A protein surface built largely from β-strands offers a binder few deep pockets. Recognition must instead come from matching hydrogen-bonding groups that are already well served by water, and from covering modest nonpolar patches without stranding the charges between them. That is the problem posed by this site on the large ribosomal subunit protein bL21 from the Microgenomates group.

The target sequence is: MKYAIIATSGTQYKIEENQIITVDKLEGEKDSTGKITSILLVVDDDKIEIGNPTVKNATVEYQIINQYQGDKVRVSKFKAKSRYRKTMGFRAQLTDIKIIKINL

The starting binder, a nanobody, is: QVQLQESGGGLVQAGGSLTLSCAVSGLTSSTYIIGWFRQAPGKEREFVAAIRWRGGFKYYTDSVKGRFTISRDNAKNTVFLQMNSLKPEDTAVYYCAAIPRGRHHNIMLEDAYNYWGQGTQVTVSS

A model of the two together, with the target as the first chain:
Amino acid sequence: MKYAIIATSGTQYKIEENQIITVDKLEGEKDSTGKITSILLVVDDDKIEIGNPTVKNATVEYQIINQYQGDKVRVSKFKAKSRYRKTMGFRAQLTDIKIIKINL
Amino acid sequence: QVQLQESGGGLVQAGGSLTLSCAVSGLTSSTYIIGWFRQAPGKEREFVAAIRWRGGFKYYTDSVKGRFTISRDNAKNTVFLQMNSLKPEDTAVYYCAAIPRGRHHNIMLEDAYNYWGQGTQVTVSS
Repeated sequence: MKYAIIATSGTQYKIEENQIITVDKLEGEKDSTGKITSILLVVDDDKIEIGNPTVKNATVEYQIINQYQGDKVRVSKFKAKSRYRKTMGFRAQLTDIKIIKINL
Repeated sequence: QVQLQESGGGLVQAGGSLTLSCAVSGLTSSTYIIGWFRQAPGKEREFVAAIRWRGGFKYYTDSVKGRFTISRDNAKNTVFLQMNSLKPEDTAVYYCAAIPRGRHHNIMLEDAYNYWGQGTQVTVSS
């Protein structure tokens, strides 16, 4: 059994190879690849590597599956002395990645 | 309130085809995900396929790739799973499930899905 706990975008994920996770935007086009190095734990059968705070030299390779936007959220802005109020729209930028390989 | 209702299960011979439907209501986020899971007798429930409402992006487990197609009908708020070239190992109860906001999740894990249908039996005879 092989899995890792990774940290990205302020969130932790338990992942195995070939799984798909949705994270905050990662740069790259669909089908491009990348690496996550913020690995908190790796379990590979009998081998357990616990990070302090991260597992040294461990990486998780991924492939970008999709880039998309989340729901629109209204953001309000107020400037005190001008009595100015501004409401702006914001959408989270999100990426689906497929976990290709967990490297120790 | 989110509701999911599966239909279209049944008995089919190996090599045959079947279409499952999932009627969806109560989801307001454009980033919601509808997934199909299946559970064979004595097995854990496993991911089959998913479709993201925004953009219509589709995801499949390897064992069904090329044989199953997930799709949606926007006007009817319905998600379909077209199952072709069915094998006895595809025999299971098939569940429709939803992630109401599809971010910061592992979409292949059942724990990511907050809403579930009651399931529909698919039986593939040899």

Residues are numbered sequentially along each chain, without an antibody numbering scheme. Every structure and binding outcome here comes from prediction, and none has been measured.

In the starting model, the binder's CDR3 runs alongside the target strand bearing I20 and T22, CDR2 faces target N66, Y68 and D96, and CDR1 reaches target D71. Each step mutates the best design so far, the incumbent, and is judged against it.

## Step 1: N106I

Binding is evaluated for N106I, which is predicted to hurt it. In CDR3, N106 hydrogen-bonds to the target's K14 backbone and to Q19, while resting against Q19 and I21. The variant cannot be placed reliably on the target. Isoleucine is similar in size but has no polar side-chain group, so losing the amide is a likely cause. The starting design remains the incumbent.

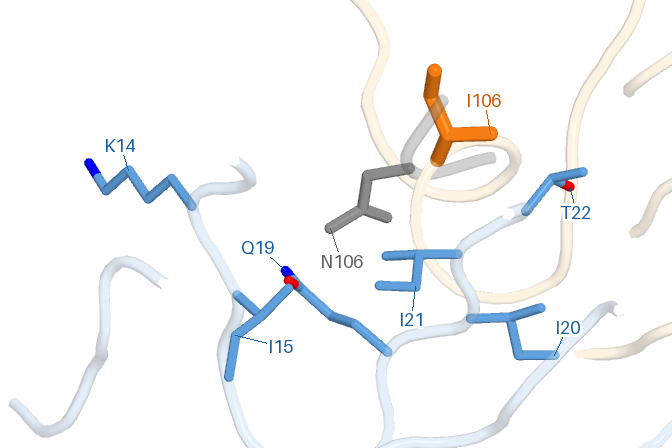
N106I laid onto the earlier pose near target K14, Q19 and I21, with the old side chain gray, the new one orange and target residues blue. These views use one predicted model apiece and draw its polar contacts as dashes; the text follows the consensus of the predictions, so the two can differ.

## Step 2: R103K

Modeling suggests that, upon R103K, the binder loses affinity. R103 in CDR3 lies against target L94, whereas the lysine variant yields no dependable complex. The charge is conserved, and the original contact does not explain the loss. R103 stays.

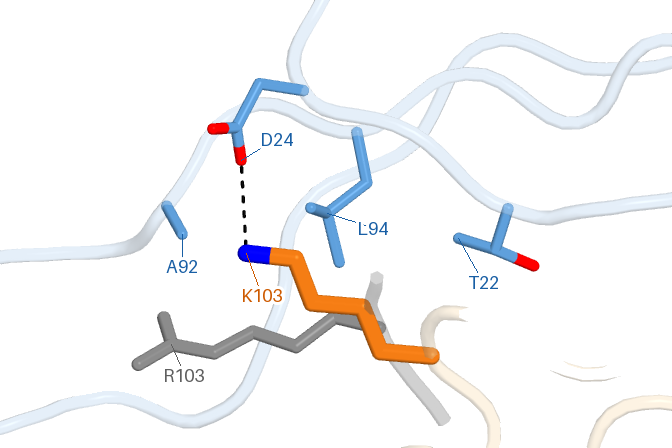
R103K with target T22, D24, A92 and L94.

## Step 3: R54E

With R54E, the predicted hold on the target is essentially unchanged. R54 in CDR2 sits near target R91, so reversing its charge removes a potential repulsion, but the glutamate finds no lasting partner. Binder F57 gains contact with target I65, while binder Y59, R103 and H104 each give up an interaction. The mutation is not kept.

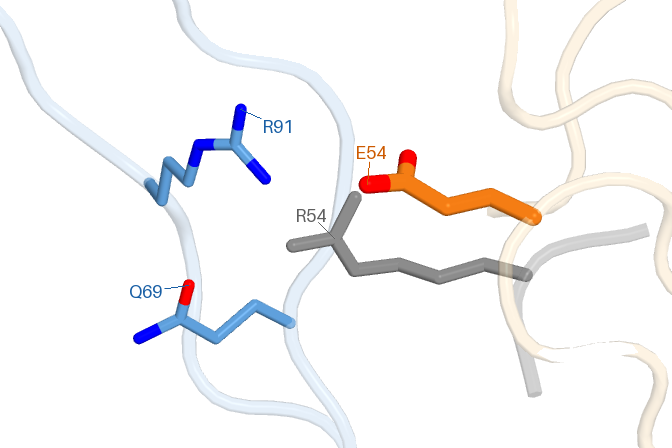
R54E with target Q69 and R91.

## Step 4: P100V

P100V is predicted to help binding greatly. Neither residue at this CDR3 position makes sustained contact with the target. Elsewhere, binder H104 settles against target S9 and Y13, and F57 against target I65, while the Y59 hydrogen bond to target N66 and the I107 packing against target I20 are lost. Proline restricts the backbone, so its removal may let the loop fit better. This variant becomes the incumbent.

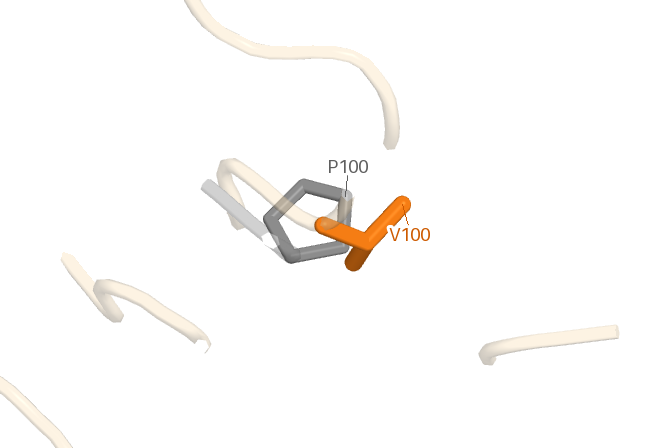
P100V, with no target residue close enough to be drawn.

## Step 5: H105Y

Upon H105Y, the modeled binder gains affinity. This CDR3 position forms a backbone-to-backbone hydrogen bond with target T22. Tyrosine preserves that bond and also lays its side chain against T22. The larger ring probably adds buried surface and shelters the strand pairing from water. Y105 is carried forward.

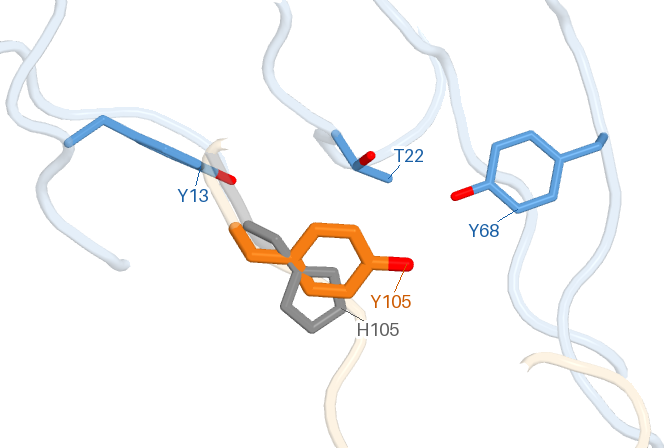
H105Y with target Y13, T22 and Y68.

## Step 6: R52V/R103Y

With R52V/R103Y, the predicted hold loosens greatly. R52 in CDR2 hydrogen-bonds to target T22 and Y68, leans on the Y68 ring and forms a salt bridge with D96. Binder R103 now covers target A92 and L94. Without these arginines, no reliable binding geometry emerges, and the blame cannot be divided between the mutations. Both are discarded.

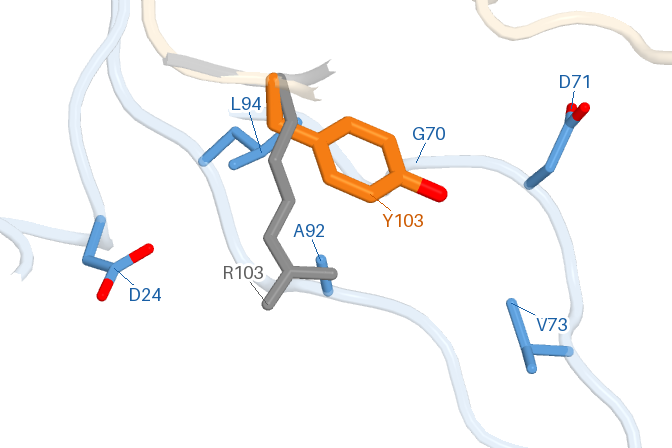
R103Y with target D24, D71, A92 and L94.

## Step 7: G55L

G55L helps binding in the prediction. Glycine at this CDR2 position offers the target no steady contact, whereas leucine meets the ring of target Y68, a suitable partner for an aliphatic side chain. Binder F57 also engages Y68, and R54 gains a salt bridge to target D71. These additions apparently outweigh the contacts that binder S29 and T31 lose around target G70 and D71. L55 joins the incumbent.

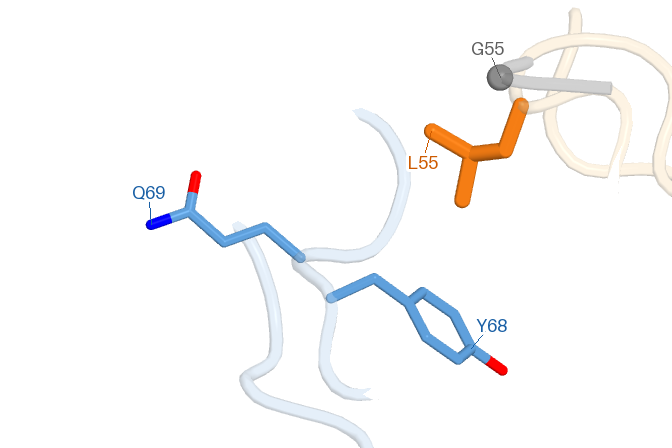
G55L with target Y68 and Q69.

## Step 8: S30H

Modeling suggests that, upon S30H, the binder retains its affinity. S30 in CDR1 hydrogen-bonds to target D71, which histidine only grazes. The bond seems to be worth little, perhaps because water readily replaces it. The incumbent keeps S30.

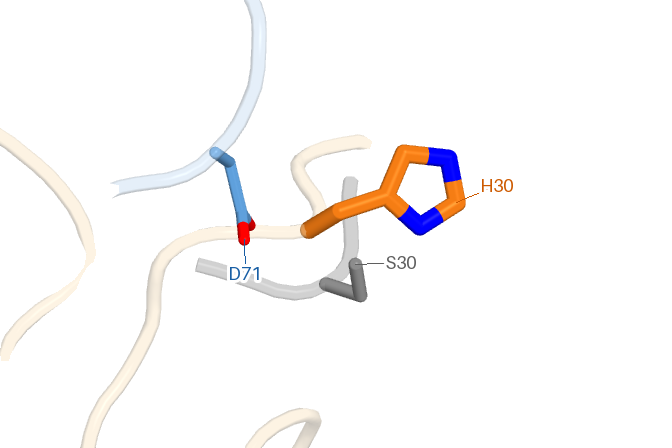
S30H with target D71.

## Step 9: R103Y/I107R

With R103Y/I107R, the computed hold loosens sharply. In the incumbent's CDR3, R103 lies over target A92 and L94, and I107 pairs its backbone with target I20. The variant has no trustworthy placement. R103Y is shared with step 6, which makes it a suspect, but it is never tested alone. Neither mutation is kept.

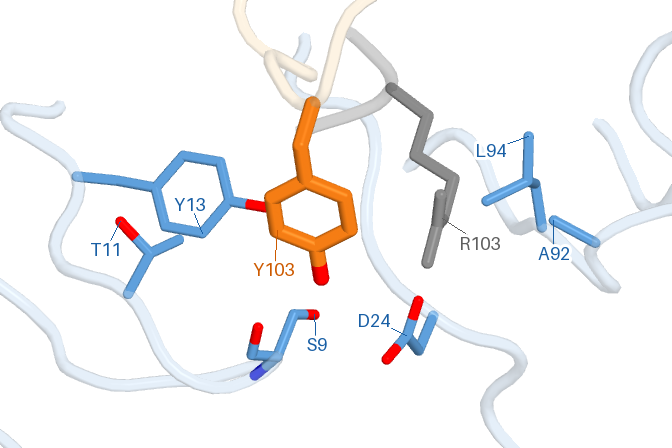
R103Y laid onto the earlier pose near target D24, A92 and L94.

## Step 10: I107Y

Binding is evaluated for I107Y alone, which is predicted to hurt it badly. Tyrosine keeps the backbone bond to target I20, adds packing against I20 and D96, and hydrogen-bonds to T22, Y68 and D96. Meanwhile, binder N106 loses its bond to the target K14 backbone. The long side chain may displace the loop or crowd binder R52, which uses the same polar partners. Added contacts evidently need not improve the fit, and I107 stays.

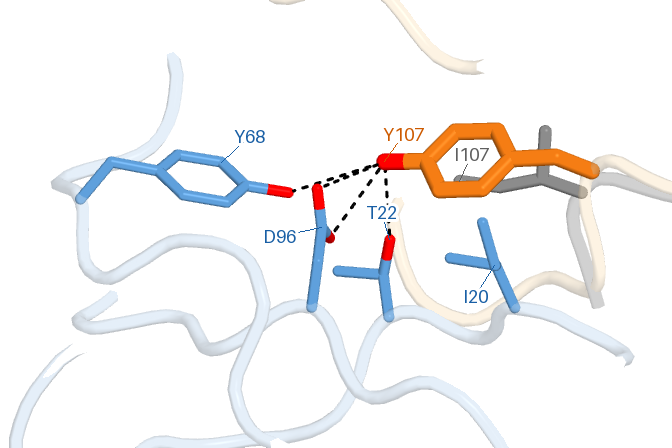
I107Y with target I20, T22, Y68 and D96.

## Step 11: N106G

Upon N106G, the modeled binder loses much of its affinity. Glycine gives up the asparagine's hydrogen bonds to target K14 and Q19 and its packing against Q19 and I21. Binder H104 also slips off target S9. Since both isoleucine and glycine fare worse here, the amide appears to anchor this stretch of CDR3. N106 is retained.

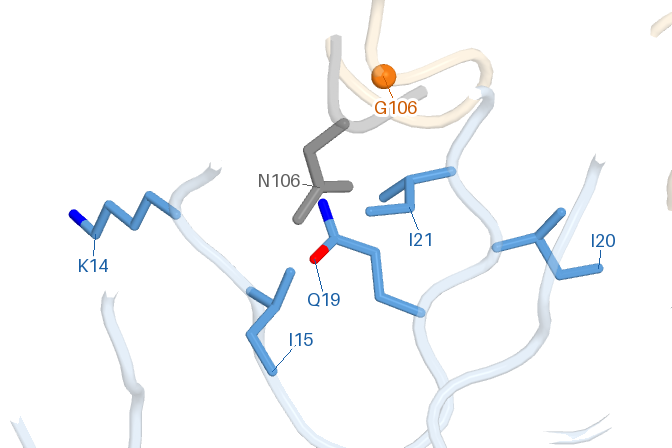
N106G with target K14, Q19 and I21.

## Step 12: T31I

With T31I, the predicted hold is about the same. T31 in CDR1 rests against target D71 and makes a backbone hydrogen bond to it. Isoleucine has no persistent contact, but binder Y32 now meets D71, which may compensate. The incumbent stands.

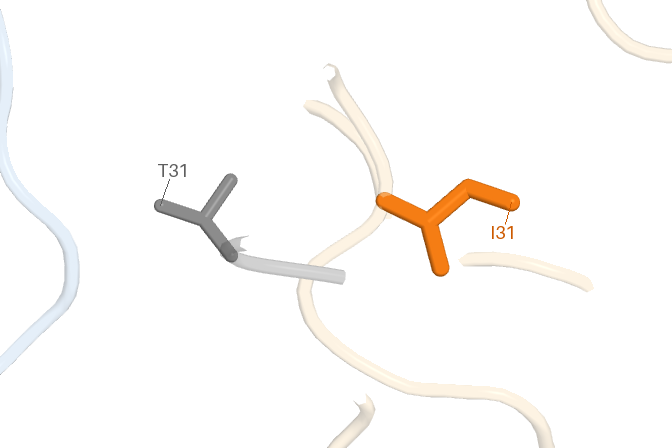
T31I, with the old binder laid onto the new pose and no target residue close enough to be drawn.

## Step 13: T31I/Y32T

T31I/Y32T is predicted to help binding. Position 31 again lets go of target D71, now merely brushing it, while T32 hydrogen-bonds to that aspartate where Y32 has no regular contact. Binder R103 trades target L94 for a salt bridge with target D24. Because T31I alone is neutral, the gain points to Y32T, at least alongside I31. Both mutations enter the incumbent.

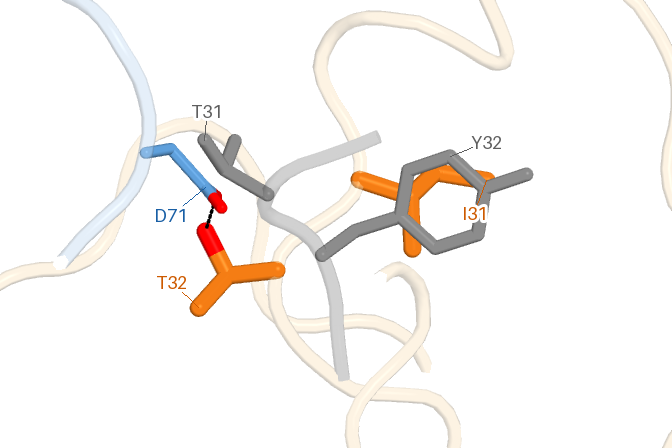
T31I/Y32T near target D71, with the old binder laid onto the new pose.

## Step 14: R103N

Modeling suggests that R103N leaves affinity intact. The binder gives up its salt bridge with target D24 and its contact with A92, and the asparagine settles against target L94. Positive charge is therefore apparently dispensable here in this design, and the poor showing of lysine in the starting design remains unexplained. With no gain, R103 stays.

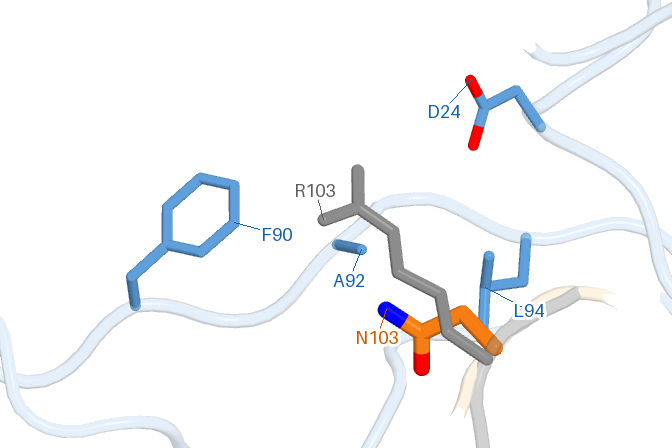
R103N with target D24, F90, A92 and L94.

## Step 15: L109F

With L109F, the predicted hold loosens. L109 in CDR3 only skims target K14 and Q19, and phenylalanine keeps no consistent contact. So marginal a change in contacts hardly explains the loss, although the rigid ring might disturb the loop. The mutation is dropped.

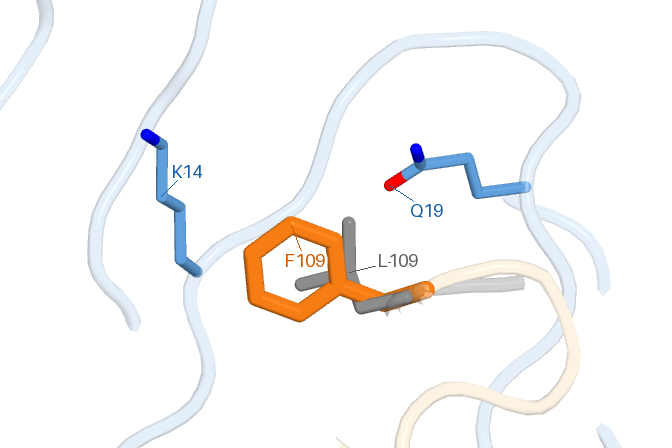
L109F with target K14 and Q19.

## Step 16: R52H

R52H neither helps nor hurts predicted binding. Histidine abandons the arginine's hydrogen bonds to target T22 and Y68 and its salt bridge with D96, making only glancing contact with Y68 and D71. Binder I107 regains its packing against target I20. The arginine's network may barely repay the cost of stripping water from it, so losing that network need not explain step 6. The incumbent keeps R52.

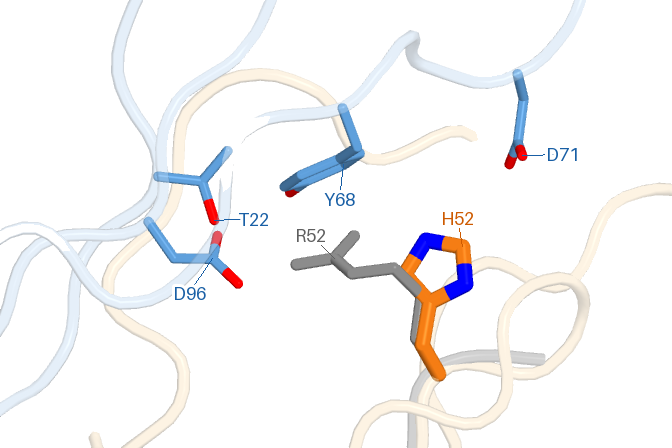
R52H with target T22, Y68, D71 and D96.

## Step 17: T32A

Upon T32A, the modeled binder retains its affinity. Alanine cannot form the threonine's hydrogen bond to target D71 and scarcely reaches it, while binder R103 returns from target D24 to L94. The gain in step 13 may thus owe more to removing a bulky tyrosine than to either new polar interaction. T32 remains.

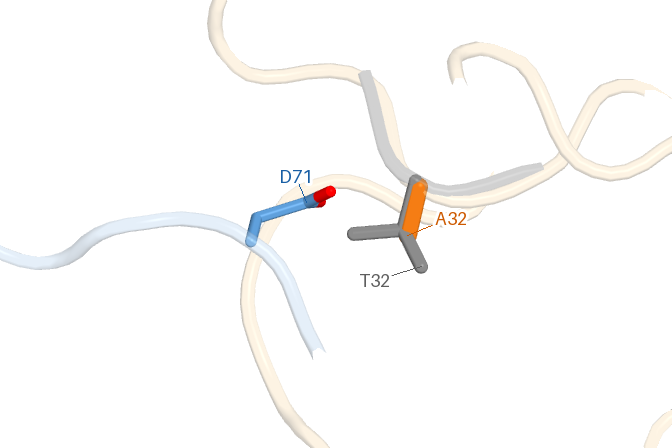
T32A with target D71.

## Step 18: F57Y/H104V

With F57Y/H104V, the computed hold loosens greatly. In CDR2, tyrosine preserves the phenylalanine's contacts with target N66 and Y68. In CDR3, H104 nestles among target S9, T11, Y13, V23 and D24 and hydrogen-bonds to D24, whereas valine only brushes T22. Binder Y105 shifts from target T22 toward Y13 and I21 and takes over the K14 backbone bond from N106, while R103 leaves target A92. This upheaval suggests H104V as the cause, though no variant isolates it. Neither mutation is kept.

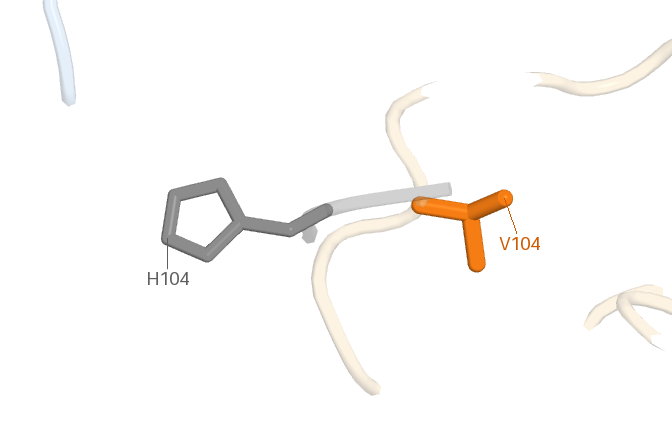
H104V, with the old binder laid onto the new pose and no target residue close enough to be drawn.

## Step 19: I31H

I31H is predicted to hurt binding. Where isoleucine hardly reaches target D71, histidine lies against it and makes a backbone hydrogen bond. Binder T32, however, loses its bond to D71, and R103 exchanges target D24 for L94. Those same changes are tolerated in step 17, so the contacts leave this result unexplained. I31 stays.

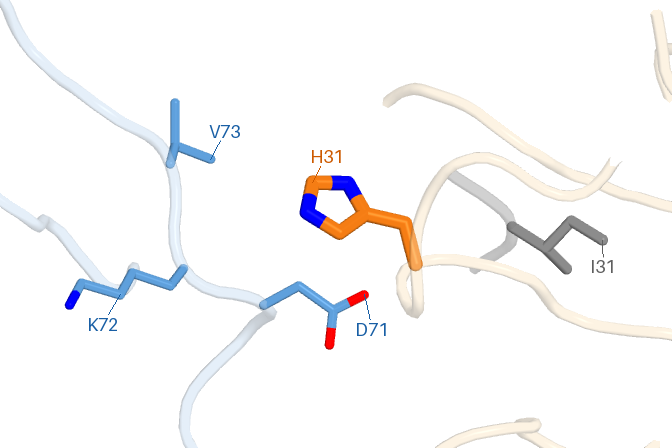
I31H with target D71, K72 and V73.

## The resulting design

The best design is the incumbent from step 13, carrying T31I/Y32T/G55L/P100V/H105Y. It is predicted to bind far better than the starting nanobody, and its interface is modeled with confidence.

Its sequence is: QVQLQESGGGLVQAGGSLTLSCAVSGLTSSITIIGWFRQAPGKEREFVAAIRWRLGFKYYTDSVKGRFTISRDNAKNTVFLQMNSLKPEDTAVYYCAAIVRGRHYNIMLEDAYNYWGQGTQVTVSS

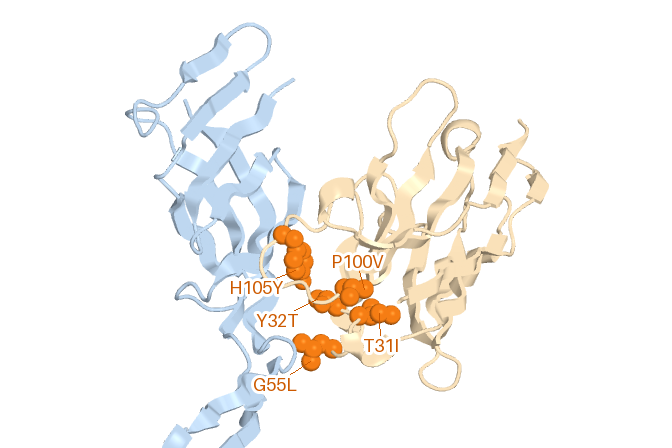
The final complex, with the target pale blue, the binder pale orange and side chains that differ from the start shown as orange spheres.

## What the target favors

The predictions favor a CDR3 that pairs with the target's strand, through backbone bonds from binder positions 105 and 107 to target T22 and I20. Along this segment, they favor tyrosine at 105, asparagine at 106 to meet target K14 and Q19, and isoleucine over tyrosine at 107. Histidine at 104 probably matters too, fitting between target Y13 and D24. Valine in place of proline at 100 gives the largest predicted gain, apparently by letting these residues seat well.

The second main area surrounds target Y68, where the models favor leucine at binder position 55. The aromatic rings at binder positions 57 and 59 extend the contact toward target N66, I20 and D96, although their importance is not tested separately. Near target D71, a small residue at binder position 32 is favored alongside I31. Individual hydrogen bonds from CDR1 and the salt bridges of binder R52 and R103 appear to count for less than their geometry suggests.

The predictions argue against removing the amide at binder position 106, and against tyrosine at 107, phenylalanine at 109 or histidine at 31. Lysine at 103 also fares poorly in the starting design, while tyrosine at 103, valine at 52 or 104 and arginine at 107 are suspect only from combined mutations. Above all, the models favor keeping the CDR3 strand pairing and its polar anchors undisturbed.